Designing a nanobody against a four-helix bundle protein

The site posed a problem of mixed chemistry. On this four-helix bundle protein from Polyangium fumosum, lysines, arginines and aspartates lay among hydrophobic side chains on a helical surface, so a binder had to cover nonpolar patches without stranding the charges beside them. Nothing was measured in the lab: all structures were predicted, and each effect was judged from a model's assessment of the interface.

Target sequence: MPACSGGARPSRPRRPRASRSGRLRAVRGFASQPCTTLRARAWDRGPRSGKEVAMALKIYSVTIEMLRRLRPVIEKIGGKDANLADQLRRAATSVPLNLHEGAYSQGRNERARWHTAMGSAAEVRACLDVAEALGYVEAVDHGLRDSLDHIIATLYRLTQR

Starting nanobody: QVKLQESGGGLVQPGESLTLSCAVSVRFGKVSPMGWYRQAPGKQREMVASIGNPDFTDYLDSVKGRFTVSRDNTKNTVKLQMNSLKPEDTAIYYCNALVRRGDRYQDYWGQGTQVTVSS

A model of the two together, with the target as the first chain:
Amino acid sequence: MPACSGGARPSRPRRPRASRSGRLRAVRGFASQPCTTLRARAWDRGPRSGKEVAMALKIYSVTIEMLRRLRPVIEKIGGKDANLADQLRRAATSVPLNLHEGAYSQGRNERARWHTAMGSAAEVRACLDVAEALGYVEAVDHGLRDSLDHIIATLYRLTQR
Amino acid sequence: QVKLQESGGGLVQPGESLTLSCAVSVRFGKVSPMGWYRQAPGKQREMVASIGNPDFTDYLDSVKGRFTVSRDNTKNTVKLQMNSLKPEDTAIYYCNALVRRGDRYQDYWGQGTQVTVSS
Repeated sequence: MPACSGGARPSRPRRPRASRSGRLRAVRGFASQPCTTLRARAWDRGPRSGKEVAMALKIYSVTIEMLRRLRPVIEKIGGKDANLADQLRRAATSVPLNLHEGAYSQGRNERARWHTAMGSAAEVRACLDVAEALGYVEAVDHGLRDSLDHIIATLYRLTQR
Repeated sequence: QVKLQESGGGLVQPGESLTLSCAVSVRFGKVSPMGWYRQAPGKQREMVASIGNPDFTDYLDSVKGRFTVSRDNTKNTVKLQMNSLKPEDTAIYYCNALVRRGDRYQDYWGQGTQVTVSS
């Protein structure tokens, strides 16, 4: 169990073979930092079911399509407010990455990843609301808003309990 | 402030059909998604069908092709058409709605309606 601890266990060979848990430290990402931050919190409600994993994988393609539809919106916002556009872009990319990481993670960090994805998706909505309120864009396409609502509702289901 | 009113359950023979209906009354907030869950004796409650907008539906694998969820956004009404019913579909069916107010979400549930498919 290296990831978050050095595993300074002297020879106590009592552990089952967990598949690699990221000792390699794929190091890159938001996913590892938020997981580490949340690993000991109320998010630890036990193993996720196969149905929850299937649900997460089904909406992954919806999140990628959301990114495709967000590109021109981000560009338009960027012409008026570079900081808001950057915030929107970071939040939007975090959604599918944390969703995907949670679906394939082992152990107790899966749900923490989905909580992070949900927070990022809510931030996407907030950025769009701010951009509309400030007049940077006109009303964002209803289909895009519907996709975002679906993503957030699904993540709410995955993280409730 | 949120009321869910279910109808349409009953006793049927295998192979028959039923339509469940649920009207969701919300004074403040946006309703999305709506759907149906069921719980058979001795089993955990499971999602049967969920619909956010027409293009975002999800179904329990065992009911795909037999059950169809639909909603009328004008009236916030969700329906579940259940065709080719089987004894294993016997359960209490619960209407569900997720209501958003700002960034806050809350689930609301109906009282449940019994569906019994005799063997």

Residues are numbered sequentially along each chain, not by an antibody scheme. Each step made replacements in the parent, the best design up to that point.

Step 1. With N53T+F56W, the binder's predicted hold on the target was essentially unchanged. In CDR2, T53 settled against target D146, which the asparagine had only grazed, while W56 kept the phenylalanine's contact with target H150 but lost S147. The pose shifted, bringing binder P54 to target D146 and binder L60 to target K51. Gains and losses apparently cancelled, and the starting design remained the parent.

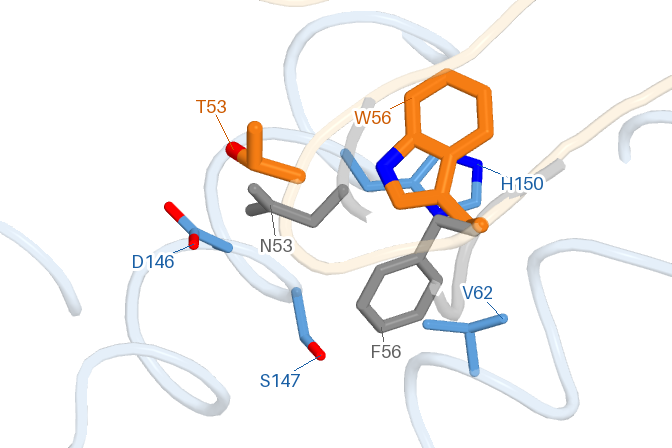
F56W and N53T near target D146, S147 and H150, with old side chains gray, new ones orange and target residues blue. Each close-up shows one of several predicted models, with close polar atoms joined by dashes; the description keeps to bonds found in a majority of the models.

Step 2. Due to N53T+D58N, the modelled interaction was severely undermined, and the binder could no longer be placed reliably. Binder D58, in CDR2, had formed a salt bridge with target K58. Since N53T had been tolerated in step 1, suspicion fell on the asparagine, which removed the charge and offered little surface in return.

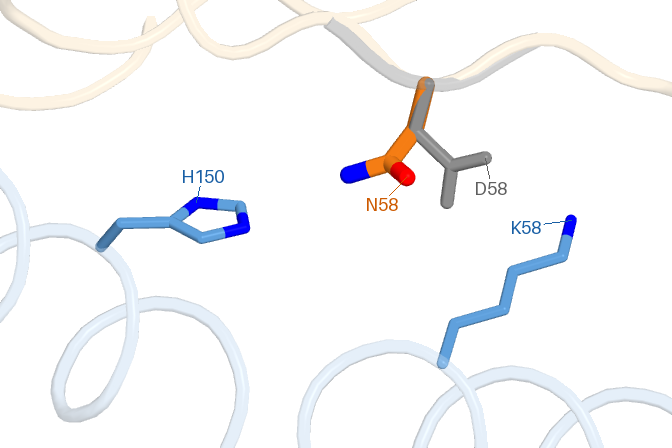
D58N near target K58 and H150, with the variant laid onto the parent's pose.

Step 3. K30R+Y105W was expected to weaken binding greatly, and it yielded no trustworthy pose. Binder K30, in CDR1, had paired with target D149. Binder Y105, in CDR3, had hydrogen-bonded to target R125 while lying against I152 and Y156. Arginine preserved the charge, whereas tryptophan added bulk and lacked the hydroxyl, making it the likelier culprit.

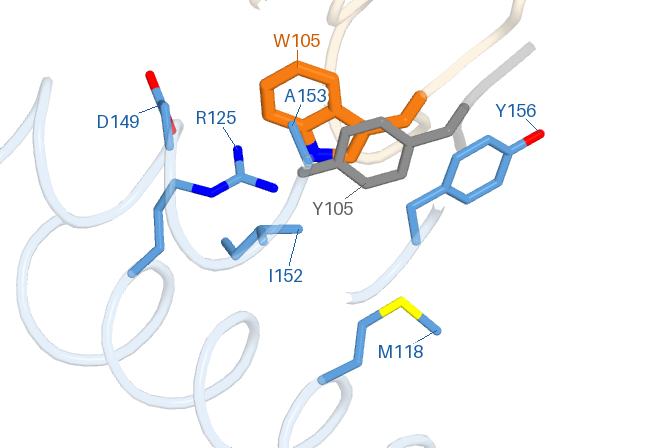
Y105W among target R125, D149, I152, A153 and Y156.

Step 4. N53R+L98W gave a much looser predicted binder than the parent, with no dependable placement. Binder N53 had only brushed target D146, but L98, in CDR3, had nestled against target A153, Y156 and R157. An indole may have been too large there, although the long, charged arginine could also have interfered.

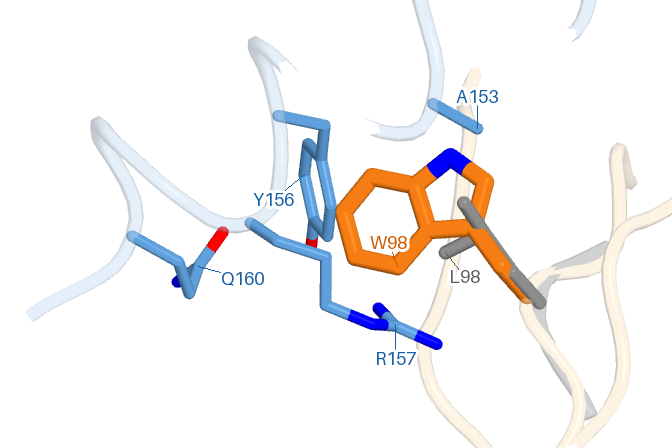
L98W near target A153, Y156 and R157, with the variant laid onto the parent's pose.

Step 5. With D58N+Y105K, the computed hold loosened drastically and the pose became uncertain. The binder gave up both the acid facing target K58 and the ring covering target I152 and Y156. In the old pose the lysine would also have brought positive charge near target R125, so either replacement could have been responsible.

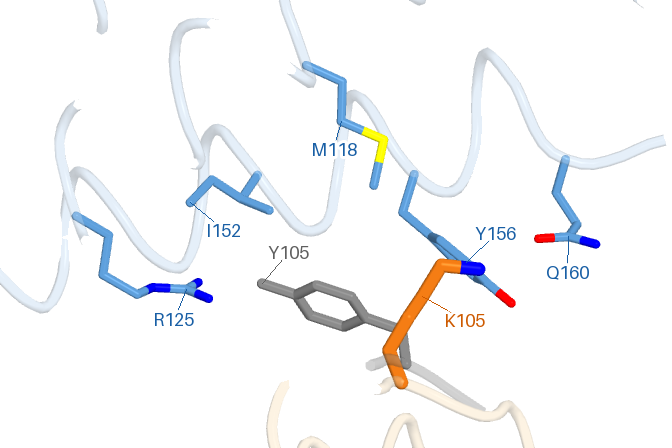
Y105K near target R125, I152 and Y156, with the variant laid onto the parent's pose.

Step 6. Due to F56K+L98Y, the predicted interaction suffered badly, again without a reliable pose. Binder F56 had rested on target S147 and H150, and lysine was probably a poor substitute for its flat, nonpolar face. Tyrosine, like tryptophan before it, may have crowded the leucine's place beside target A153 and Y156.

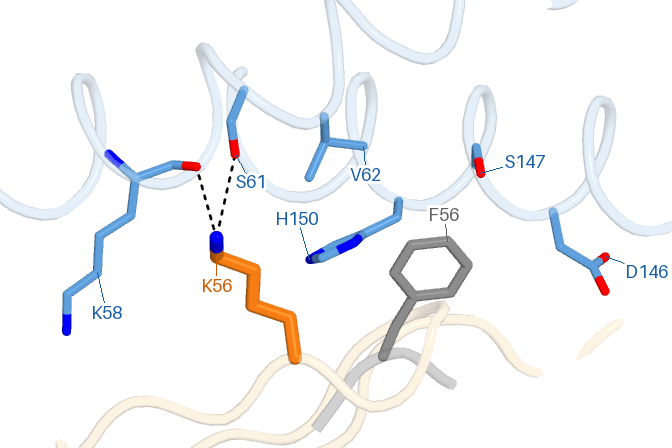
F56K near target K58, V62, S147 and H150.

Step 7. G52F+D58Y was expected to improve binding, and it became the new parent. In CDR2, G52 had made no steady contact, whereas F52 reached target H150, A153 and T154. Binder Y58 traded the salt bridge for packing against target M55 and K58. As the pose shifted, binder F56 gained target K58 and binder Y105 gained target A153, while framework Y37 lost its hydrogen bond to target R157. Together the two rings seemed to bury enough surface to repay the lost polar bonds.

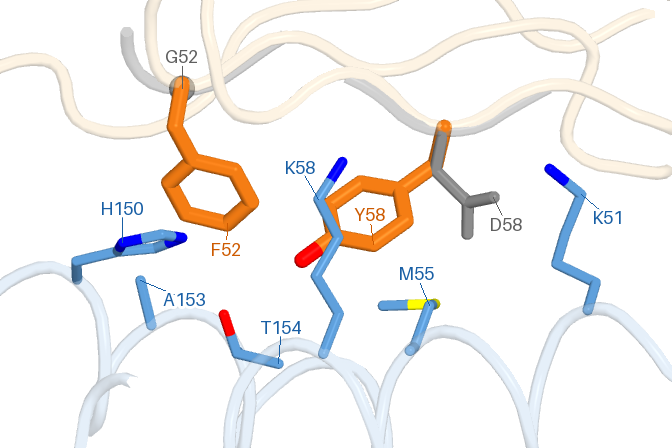
D58Y and G52F against target M55, K58, H150, A153 and T154, with the old binder laid onto the new pose.

Step 8. Y58F+D107L produced a far looser predicted binder than the new parent, and its placement was doubtful. Phenylalanine kept the ring that had met target M55 and K58, dropping only the hydroxyl. Leucine abolished the salt bridge from D107, in CDR3, to target R157. That looked the costlier change, though the two were not separated.

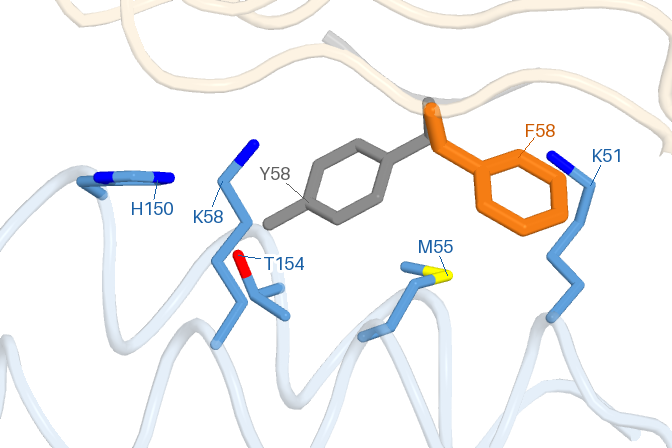
Y58F near target M55 and K58, with the variant laid onto the parent's pose.

Step 9. With N53T+D103A, the modelled hold tightened greatly, and both replacements were carried forward. Binder T53 just reached target H150, where N53 had lacked a steady contact, and A103 in CDR3 grazed target R125 as the aspartate had. The pose shifted and binder F56 picked up target I59. These modest changes did not explain so large a gain, and N53T had brought no evident benefit in its earlier pairings.

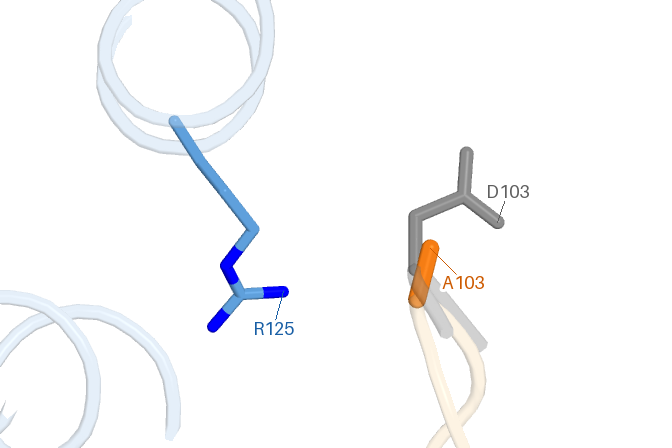
D103A beside target R125.

Step 10. Due to F52L+F56D, the computed interaction was heavily undermined, leaving no credible pose. Binder F52 had covered target H150, A153 and T154, and F56 had by now spanned target K58, I59, V62 and H150. Shrinking one ring to leucine and turning the other into a carboxylate, which is costly to bury, probably dismantled this hydrophobic cluster.

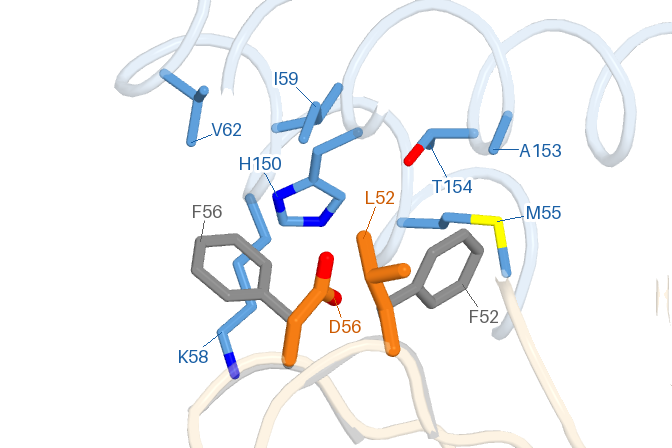
F56D and F52L near target I59, V62, H150, A153 and T154, with the variant laid onto the parent's pose.

Step 11. F52L+A97D was expected to weaken binding sharply, and the binder could not be placed with confidence. Leucine may again have failed to fill the ring's space against target H150, A153 and T154. However, binder A97 had made no steady target contact, and an aspartate at this base of CDR3 might have disturbed the nanobody itself.

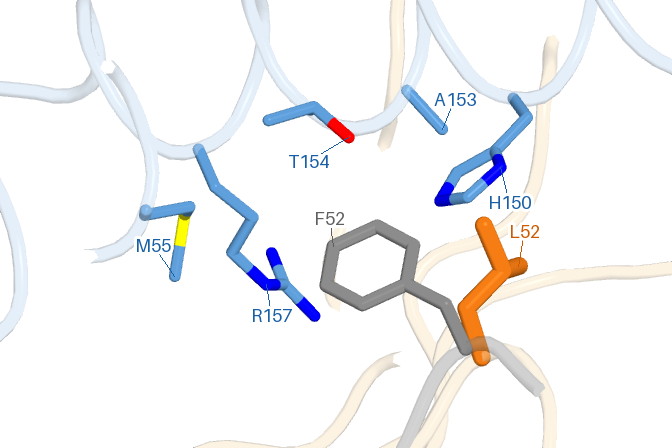
F52L near target H150, A153 and T154, with the variant laid onto the parent's pose.

Step 12. F56L+A103P made a much looser predicted binder than the parent. L56 retained target K58 but lost I59, V62 and H150, and the backbone hydrogen bond to target K58 passed from binder D55 to T57. P103 skimmed target R125 just as alanine had. Hydrophobicity alone seemed insufficient at position 56, though proline could also have strained CDR3.

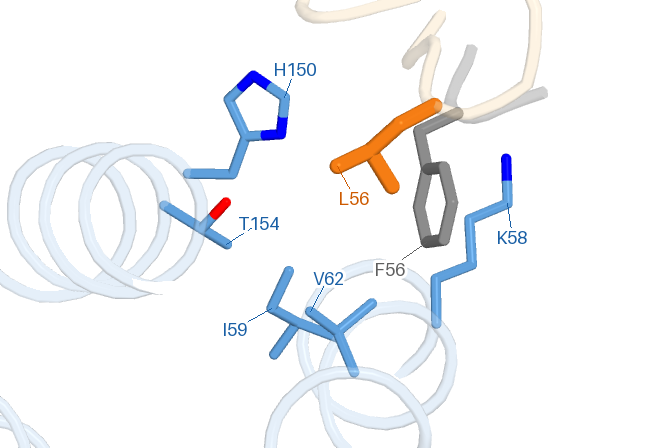
F56L near target K58, I59, V62 and H150.

Step 13. With F56W+Y58N, the predicted hold loosened greatly. W56 kept all of the phenylalanine's partners, but binder N58 scarcely reached target M55 and K58. The pose shifted, binder M47 left target K51, and the backbone bond to target K58 again moved from binder D55 to T57. With tryptophan tolerated in step 1, albeit in an earlier pose, losing the tyrosine was the more plausible cause.

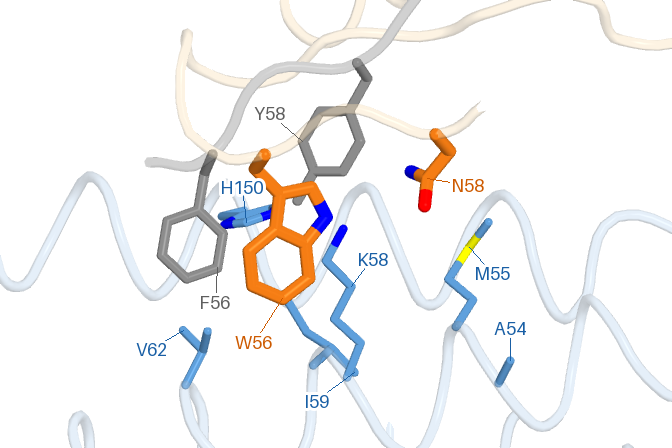
F56W and Y58N near target M55, K58, I59, V62 and H150.

Step 14. Due to P33E+Q106R, the modelled interaction was reinforced, and this variant became the parent. In CDR1, P33 had lightly touched target A153 and R157, whereas E33 lay along R157 and formed a salt bridge with it. Binder S32 and Y105 gained hydrogen bonds to target D149 as binder K30 lost its salt bridge there. Position 106, in CDR3, made no steady contact before or after, so the glutamate was the likelier contributor.

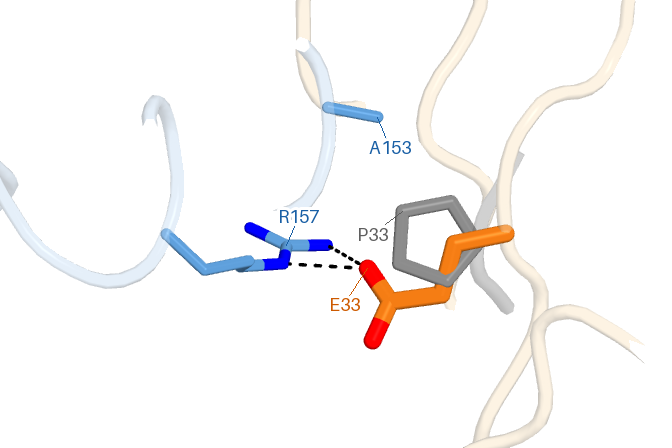
P33E beside target A153 and R157.

Step 15. Y58R+Y105W was expected to weaken binding substantially, and the parent was kept. Binder R58 still met target M55 but lost K58 and brought like charge close to target R157. W105 preserved the packing against target I152, A153 and Y156, yet lost the tyrosine's hydrogen bonds to R125 and D149. Binder S32 also released target D149, and F52 left target T154. Binder K30 regained its salt bridge to target D149, which apparently could not offset the repulsion and lost bonds.

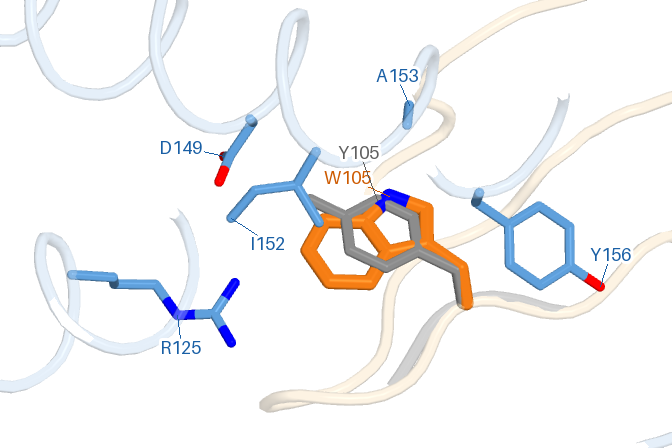
Y105W among target R125, D149, I152, A153 and Y156, with the old binder laid onto the new pose.

The best design came from step 14 and carried P33E+G52F+N53T+D58Y+D103A+Q106R. It was predicted to bind far better than the start, with a confidently modelled interface.

Final nanobody: QVKLQESGGGLVQPGESLTLSCAVSVRFGKVSEMGWYRQAPGKQREMVASIFTPDFTYYLDSVKGRFTVSRDNTKNTVKLQMNSLKPEDTAIYYCNALVRRGARYRDYWGQGTQVTVSS

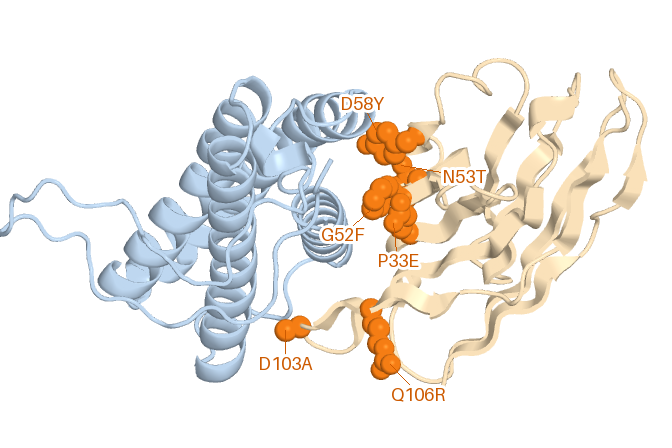
The whole final complex, with the target pale blue, the binder pale orange and side chains that differ from the start as orange spheres.

Because replacements always came in pairs, individual preferences remained inferences. The predictions favored an aromatic CDR2, with binder F52 over target H150, A153 and T154, binder F56 across target K58, I59, V62 and H150, and binder Y58 against target M55 and K58. In CDR3 they favored a compact L98 against target A153, Y156 and R157, and Y105, whose ring covered target I152 and Y156 while it hydrogen-bonded to R125 and D149. Around this core, the binder's acids E33 and D107 flanked target R157, K30 paired with target D146, and S32 and R100 engaged target D149. The changes to avoid, on these predictions, were smaller or charged replacements for the CDR2 rings, bulky aromatics at 98, loss of the tyrosine at 105, and removal of the acid at 107.